Interviewer: The target is an archaeal four helix bundle protein: MQDFKKLKVWQESRELVKEIYKITEKFPMNEQYGITSQMRRAVTSISANIAEGCGKATQKEFRRFLVIANGSNKEVENFLIISNDLGYVNGVQLGEISQRYEKIGKMLTSLIKKLR

The starting nanobody, numbered sequentially like the target, is: EVQLVESGGGLVQPGGSLRLSCAASDYFFLDYEMGWYRQAPGKGREFVAAIDFFGKTKYADSVKGRFTISRDNSKNTVYLQMNSLRAEDTAVYYCAAADLYDDDREYWGQGTQVTVSS

The predicted pose of the binder on its target:
């Protein structure tokens, strides 16, 4: 069992959660059970799955949760692109947030590869 | 950038033991695979042992059964317990840290001398 707080990838995911919650505060109220809810579920799943994986006894189990976290990171990317298409997120905002989820994706991919 | 400081080297008789320590200066110590390498005079640097953040270990054939690598993630420290030392183990021993996220980033300590002599 590892302390997830000491993993850089968890810290990056923690920051992405803050960014997504902040940006979705401005989304239309009719989205509160739509894309707002879906984005918040997806982004919190990244950090939660990293943390849950650190509580597992085996490298194989840890890797499985990182794969789930990587999938959730892709969902966040998808929802942000859609949010930009709908006018809820402008191009500058998308560009700024994309640096974070792209970094998380690279970090998860590298870690997953080393845990075979 | 992580700084690595080795300690515990010295002079020991054949059959003796030494314990090397390597303290790392990075809060994110878990993000590194830690290892020990050694270099005898006139030779290239050779792998001795490595340990990942889950504690999975690897050893060079020449040290298996005699050396044990371990890590204490709470102290940001890696250890090498060296038993049944032989003259052939005489070398400068280097601590190394390999970044799990960037294959091109490796960090090295300054080394500690181990001398096995009668």
């Amino acid at each position: 069992m590892q302390d997830f707080k000491k993993l850089k990838v968890w810290q990056e995911s923690r920051e992405l959660v803050k960014e997504i919650y902040k940006i979705t505060e401005k989304f239309p109220m009719n989205e509160q059970y739509g894309i707002t809810s879906q984005m918040r579920r997806a982004v919190t799943s990244i950090s939660a799955n990293i943390a849950e994986g650190c509580g597992k006894a085996t490298q194989k189990e840890f890797r499985r949760f990182l794969v789930i976290a990587n999938g959730s990171n892709k969902e966040v990317e998808n929802f942000l692109i859609i949010s930009n298409d709908l006018g809820y997120v402008n191009g500058v905002q998308l560009g700024e947030i994309s640096q974070r989820y792209e970094k998380i994706g690279k970090m998860l991919t590298s870690l997953i590869k080393k845990l075979r | 950038e992580v700084q690595l400081v080795e300690s515990g080297g010295g002079l020991v008789q054949p059959g003796g033991s030494l314990r090397l320590s390597c303290a790392a200066s990075d809060y994110f110590f878990l993000d590194y695979e830690m290892g020990w390498y050694r270099q005898a005079p006139g030779k290239g640097r050779e792998f001795v042992a490595a340990i990942d953040f889950f504690g999975k270990t690897k050893y060079a054939d020449s040290v298996k059964g005699r050396f044990t690598i371990s890590r204490d993630n709470s102290k940001n420290t890696v250890y090498l317990q060296m038993n049944s030392l032989r003259a052939e183990d005489t070398a400068v021993y280097y601590c190394a840290a390999a970044d799990l996220y960037d294959d091109d980033r490796e960090y090295w300590g300054q080394g500690t001398q181990v001398t096995v002599s009668s």

Designer: All structures and binding effects here are computed, not measured.

Interviewer: Should the nanobody mutations Phe53 to Thr and Tyr101 to Glu be avoided?

Designer: As a pair, yes: predicted binding drops. Phe53, in CDR2, lies against the target's Gln2 and Phe62, while Tyr101, in CDR3, covers its Lys8, Val9, Met107 and Leu111. Without them, no reliable pose emerges. Losing two rings from largely greasy patches probably hurts, though their effects can't be separated.

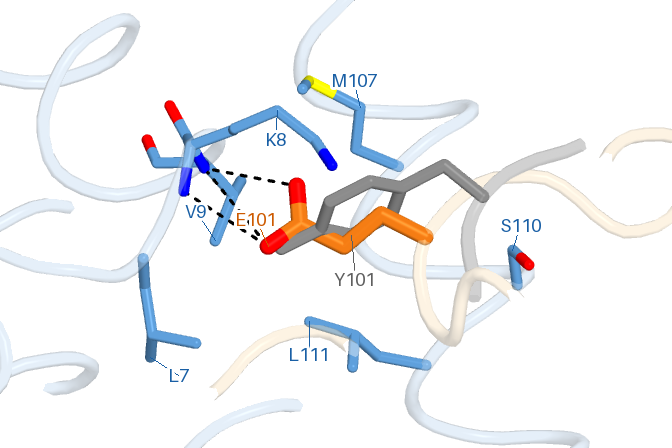
Tyr101 to Glu, with the old side chain gray, the new one orange, and target residues including Val9, Met107 and Leu111 blue. In every panel, a dashed line is a polar contact in that particular model; the description keeps to bonds found in a majority of the models.

Interviewer: With Tyr27 to Gln in CDR1, does the variant bind more tightly than the baseline, our best design so far?

Designer: No, about as tightly, by prediction. Tyrosine rests on the target's Lys6 and glutamine only grazes it, so that contact seems dispensable. We keep tyrosine.

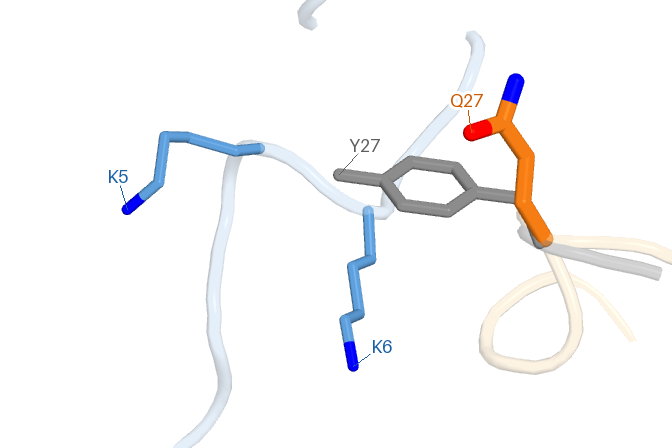
Tyr27 to Gln beside the target's Lys5 and Lys6.

Interviewer: If we swap in Leu30 to Trp, does the binder hold on any differently?

Designer: Yes, its modelled hold weakens. Leu30, in CDR1, touches the target's Gln2, Lys6 and Leu7. Tryptophan keeps the first two but loses Leu7, perhaps because its broad ring can't settle where leucine fits.

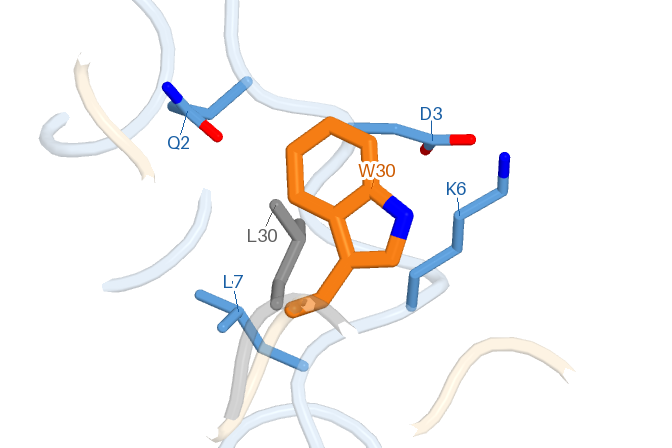
Leu30 to Trp with the target's Gln2, Asp3, Lys6 and Leu7.

Interviewer: Is binding preserved with Phe53 to His?

Designer: No, it's predicted to fall. Phenylalanine meets the target's Phe62 and Gln2, hydrogen-bonding to the latter through its backbone, whereas histidine yields no dependable pose. A smaller, more polar ring seems a poor substitute here.

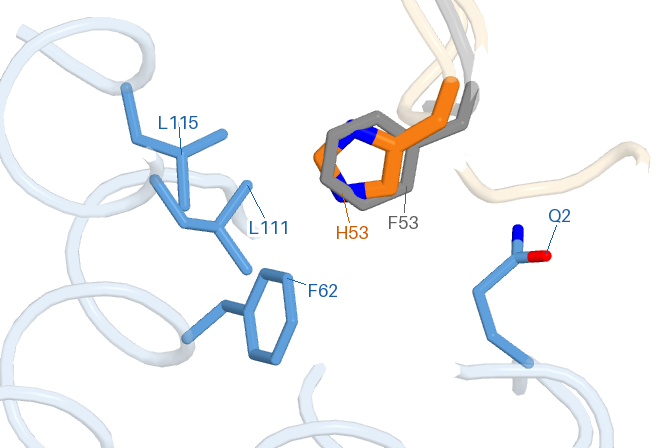
Phe53 to His near the target's Gln2, Phe62, Leu111 and Leu115.

Interviewer: Should we avoid Asp52 to Glu with Phe54 to Glu, both in CDR2?

Designer: Yes, computed binding declines. Asp52 only brushes the target's Gln59, but Phe54 leans on its Gln59 and Phe62. The variant has no convincing placement, possibly because a charge replaces a ring beside Phe62, though either mutation could contribute.

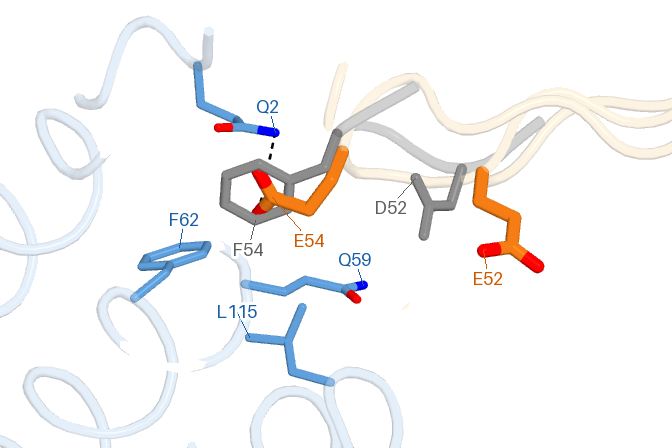
Asp52 to Glu and Phe54 to Glu near the target's Gln59 and Phe62.

Interviewer: Does Asp52 to Asn alone bind more tightly than the baseline?

Designer: Yes, more tightly in the model. The glancing contact with the target's Gln59 becomes a hydrogen bond. Asparagine is similar in size but neutral, and can donate as well as accept hydrogen bonds, which may suit glutamine. This becomes the baseline.

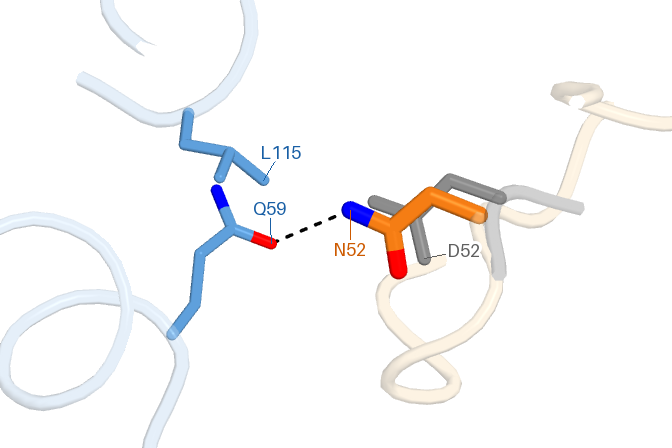
Asp52 to Asn with the target's Gln59 and Leu115.

Interviewer: If we add Asp31 to Asn in CDR1 and Phe54 to Leu, does the hold change?

Designer: Yes, it's expected to improve. Asn31 retains aspartate's packing on the target's Leu7 and Lys8 and its hydrogen bond to the Lys8 backbone, and adds one to the Lys6 backbone. Leu54 stays on the target's Gln59 and Phe62, trading Ala57 and Thr58 for Gln2.

Meanwhile, the binder's Phe53 shifts its packing from Gln2 onto the target's Leu111 and Leu115, and the binder's Phe28 loses Leu7 and Gln11. This step can't divide the credit, and both mutations carry forward.

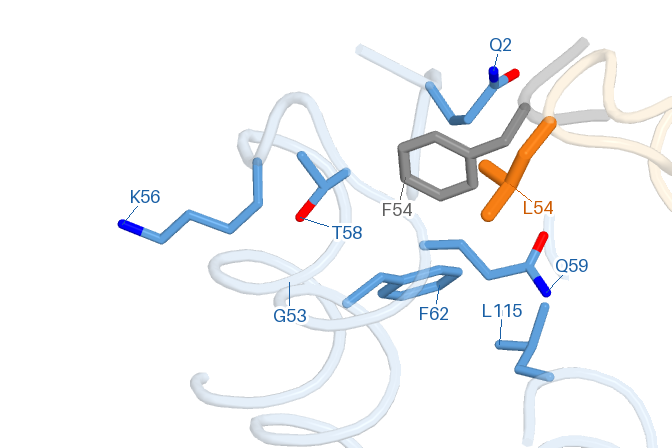
Phe54 to Leu among target residues including Gln2, Gln59 and Phe62.

Interviewer: Does binding survive Tyr101 to Arg?

Designer: No, the prediction is far weaker. Tyrosine's contacts with the target's Lys8, Val9, Met107 and Leu111 give way to an uncertain pose. A positive charge probably sits badly on a nonpolar patch bordered by lysine.

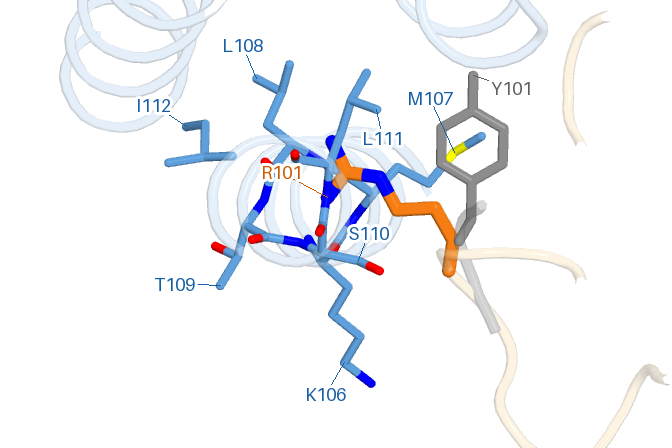
Tyr101 to Arg, laid onto the earlier design's pose, near the target's Met107, Ser110 and Leu111.

Interviewer: Should Phe53 to Leu with Asp99 to Glu be avoided?

Designer: Yes, predicted binding falls sharply. Phe53 by now nestles among the target's Leu7, Phe62, Leu111 and Leu115, while Asp99, in CDR3, hardly reaches its Lys114. The variant finds no reliable pose. Leucine may underfill that hydrophobic site, but the glutamate could also be responsible.

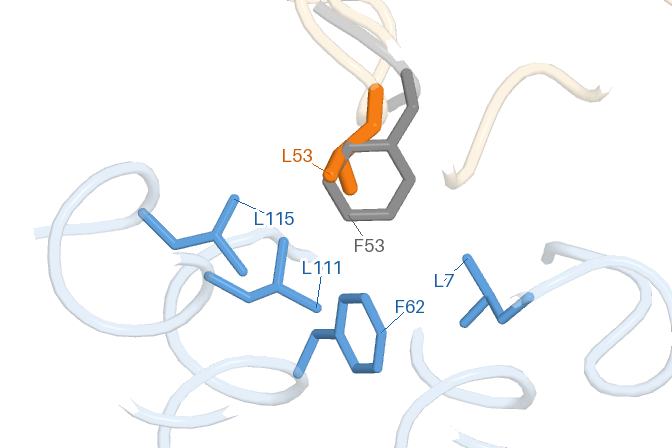
Phe53 to Leu, laid onto the earlier design's pose, with the target's Leu7, Phe62, Leu111 and Leu115.

Interviewer: With Phe28 to Trp in CDR1 and Leu100 to Ile in CDR3, is binding tighter than the baseline's?

Designer: Yes, tighter by prediction. Trp28's larger ring keeps the target's Lys6 and Lys8 and also reaches Gln11. Ile100 retains packing on the target's Leu111 and a backbone hydrogen bond to Ser110, but loses the one to Lys114.

The binder's Tyr27 leaves Lys6, while its Tyr101 gains hydrogen bonds to the backbones of the target's Lys8 and Val9 and, through its own backbone, to Ser110. Either mutation might drive the gain, and both join the baseline.

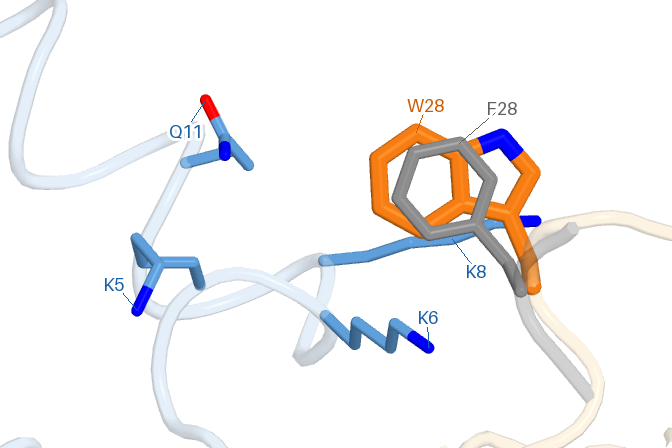
Phe28 to Trp with the target's Lys5, Lys6, Lys8 and Gln11.

Interviewer: If we swap in Leu30 to Ile and Tyr101 to Trp, does the grip differ?

Designer: Yes, the modelled grip loosens. Ile30 keeps the target's Lys6 and Leu7 but loses Gln2. Trp101 covers tyrosine's patch plus Leu7, yet loses its hydrogen bonds. The binder's Phe53 and Leu54 also slip off Leu7 and Phe62, respectively.

The binder's Tyr32 and Asp99 gain polar contacts, including a salt bridge from Asp99 to the target's Lys8, but these apparently don't compensate. Tyrosine's hydroxyl may matter, though neither mutation is isolated.

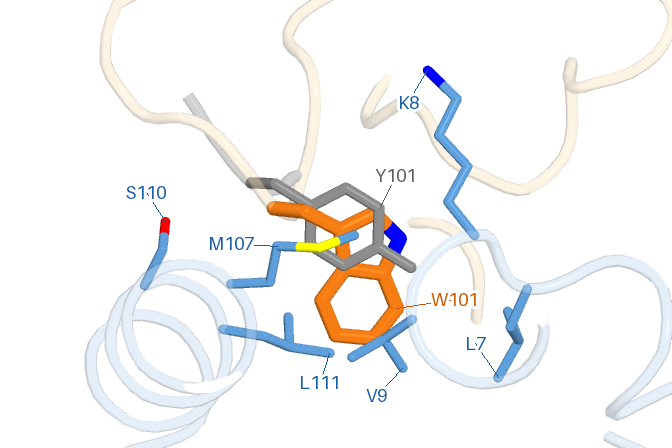
Tyr101 to Trp among target residues including Lys8, Val9, Met107 and Leu111.

Interviewer: Is binding preserved with Tyr32 to Glu in CDR1?

Designer: No, it's predicted to be greatly reduced, with no trustworthy pose. Tyr32 only skims the target's Lys8, so the contacts don't explain the loss.

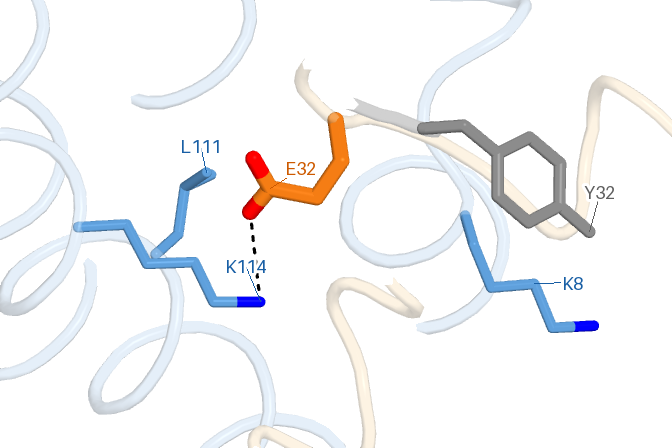
Tyr32 to Glu near the target's Lys8, Leu111 and Lys114.

Interviewer: Should we avoid Leu30 to Arg with Leu54 to Lys?

Designer: Yes, computed binding plunges. Leu30 sits on the target's Gln2, Lys6 and Leu7, and Leu54 on its Gln2, Gln59 and Phe62. Their replacements leave no credible pose. One or both positive charges may disrupt packing on this lysine-rich face.

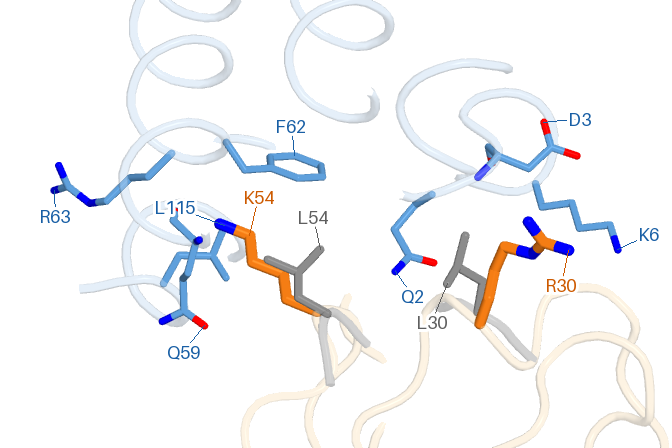
Leu30 to Arg and Leu54 to Lys, laid onto the earlier design's pose, near the target's Gln2, Lys6, Gln59 and Phe62.

Interviewer: Does Tyr27 to Phe bind more tightly than the baseline?

Designer: No, the prediction is about level. Tyrosine now scarcely meets the target's Lys6, and phenylalanine makes no lasting contact. The position again looks peripheral, and tyrosine stays.

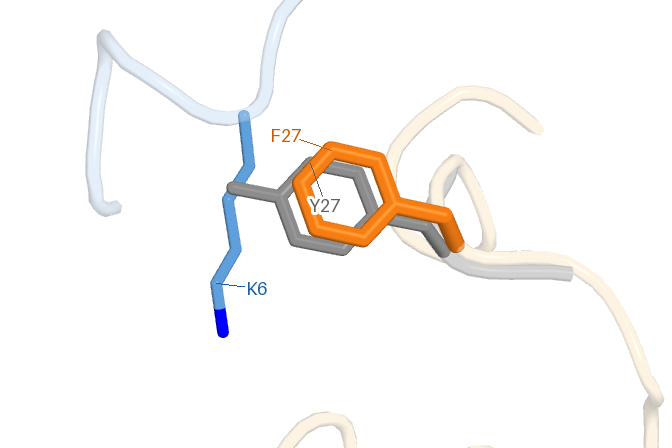
Tyr27 to Phe with the target's Lys6.

Interviewer: If we swap in Trp28 to Glu, does the hold change?

Designer: Yes, it's expected to weaken. Tryptophan spans the target's Lys6, Lys8 and Gln11, whereas glutamate just grazes Lys6, and the binder's Phe53 loses the target's Leu7. These lysines seem better served by a ring along their hydrocarbon stems than by an opposite charge.

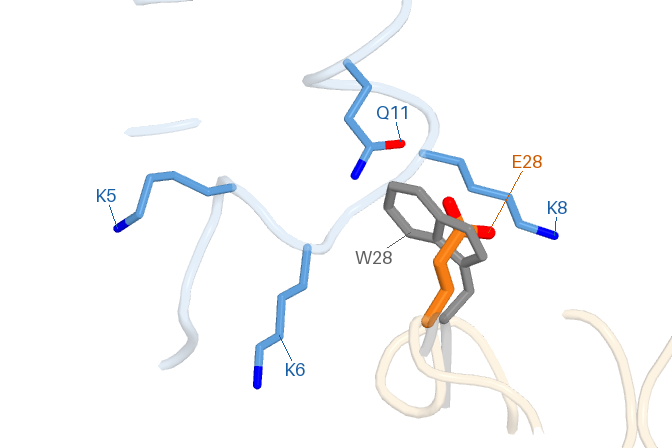
Trp28 to Glu with the target's Lys5, Lys6, Lys8 and Gln11.

Interviewer: Is binding preserved with Asn31 to Asp?

Designer: No, predicted binding is much weaker. Aspartate keeps the target's Leu7 and Lys8 contacts but loses the hydrogen bond to its Lys6 backbone, plausibly because it can't donate to a carbonyl. This reversal shows that Asn31 matters in its own right in this baseline.

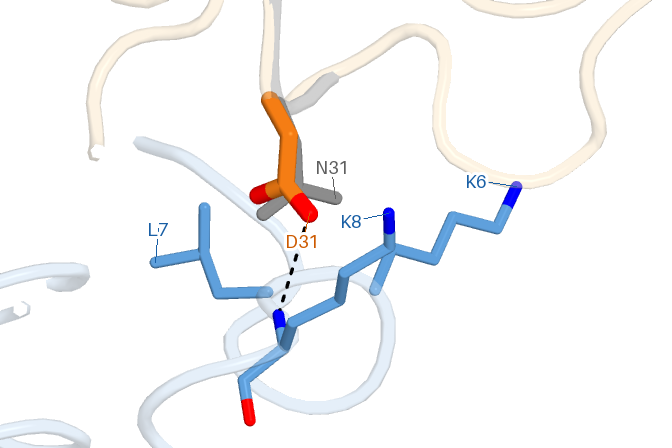
Asn31 to Asp with the target's Lys6, Leu7 and Lys8.

Interviewer: Which design comes out best?

Designer: The one carrying Trp28, Asn31, Asn52, Leu54 and Ile100. It's predicted to bind far better than the start, with a confidently modelled interface.

Its sequence is: EVQLVESGGGLVQPGGSLRLSCAASDYWFLNYEMGWYRQAPGKGREFVAAINFLGKTKYADSVKGRFTISRDNSKNTVYLQMNSLRAEDTAVYYCAAADIYDDDREYWGQGTQVTVSS

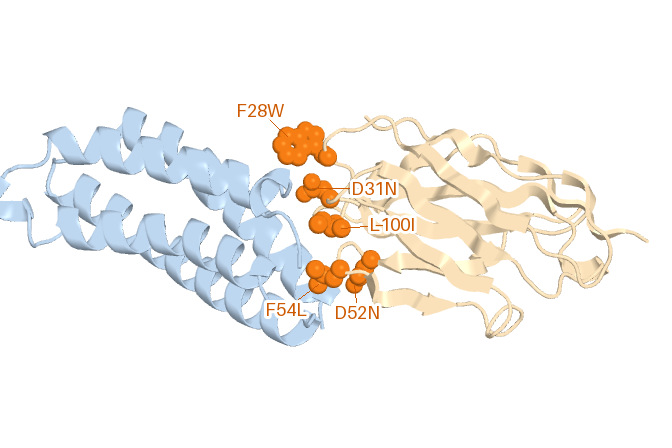
The final complex, with the target pale blue, the binder pale orange and side chains that differ from the start as orange spheres.

Interviewer: What does this target want from a binder?

Designer: The predictions favor aromatic anchors: Phe53 among the target's Leu7, Phe62, Leu111 and Leu115, Tyr101 packing and hydrogen-bonding around its Lys8 and Val9, and Trp28 across its Lys6 and Lys8. Medium-sized hydrophobic side chains fit at binder positions 30, 54 and 100. Neutral amides are favored at 31, facing the target's backbone, and at 52, facing its Gln59.

The binder's Asn73 bond to Gln2 and Asp103 salt bridge to Lys114 are present at both start and finish, but untested. Binder position 27 looks tolerant. The predictions argue against charges in place of the packing residues or Tyr32, extra bulk at 30, histidine at 53 and aspartate at 31.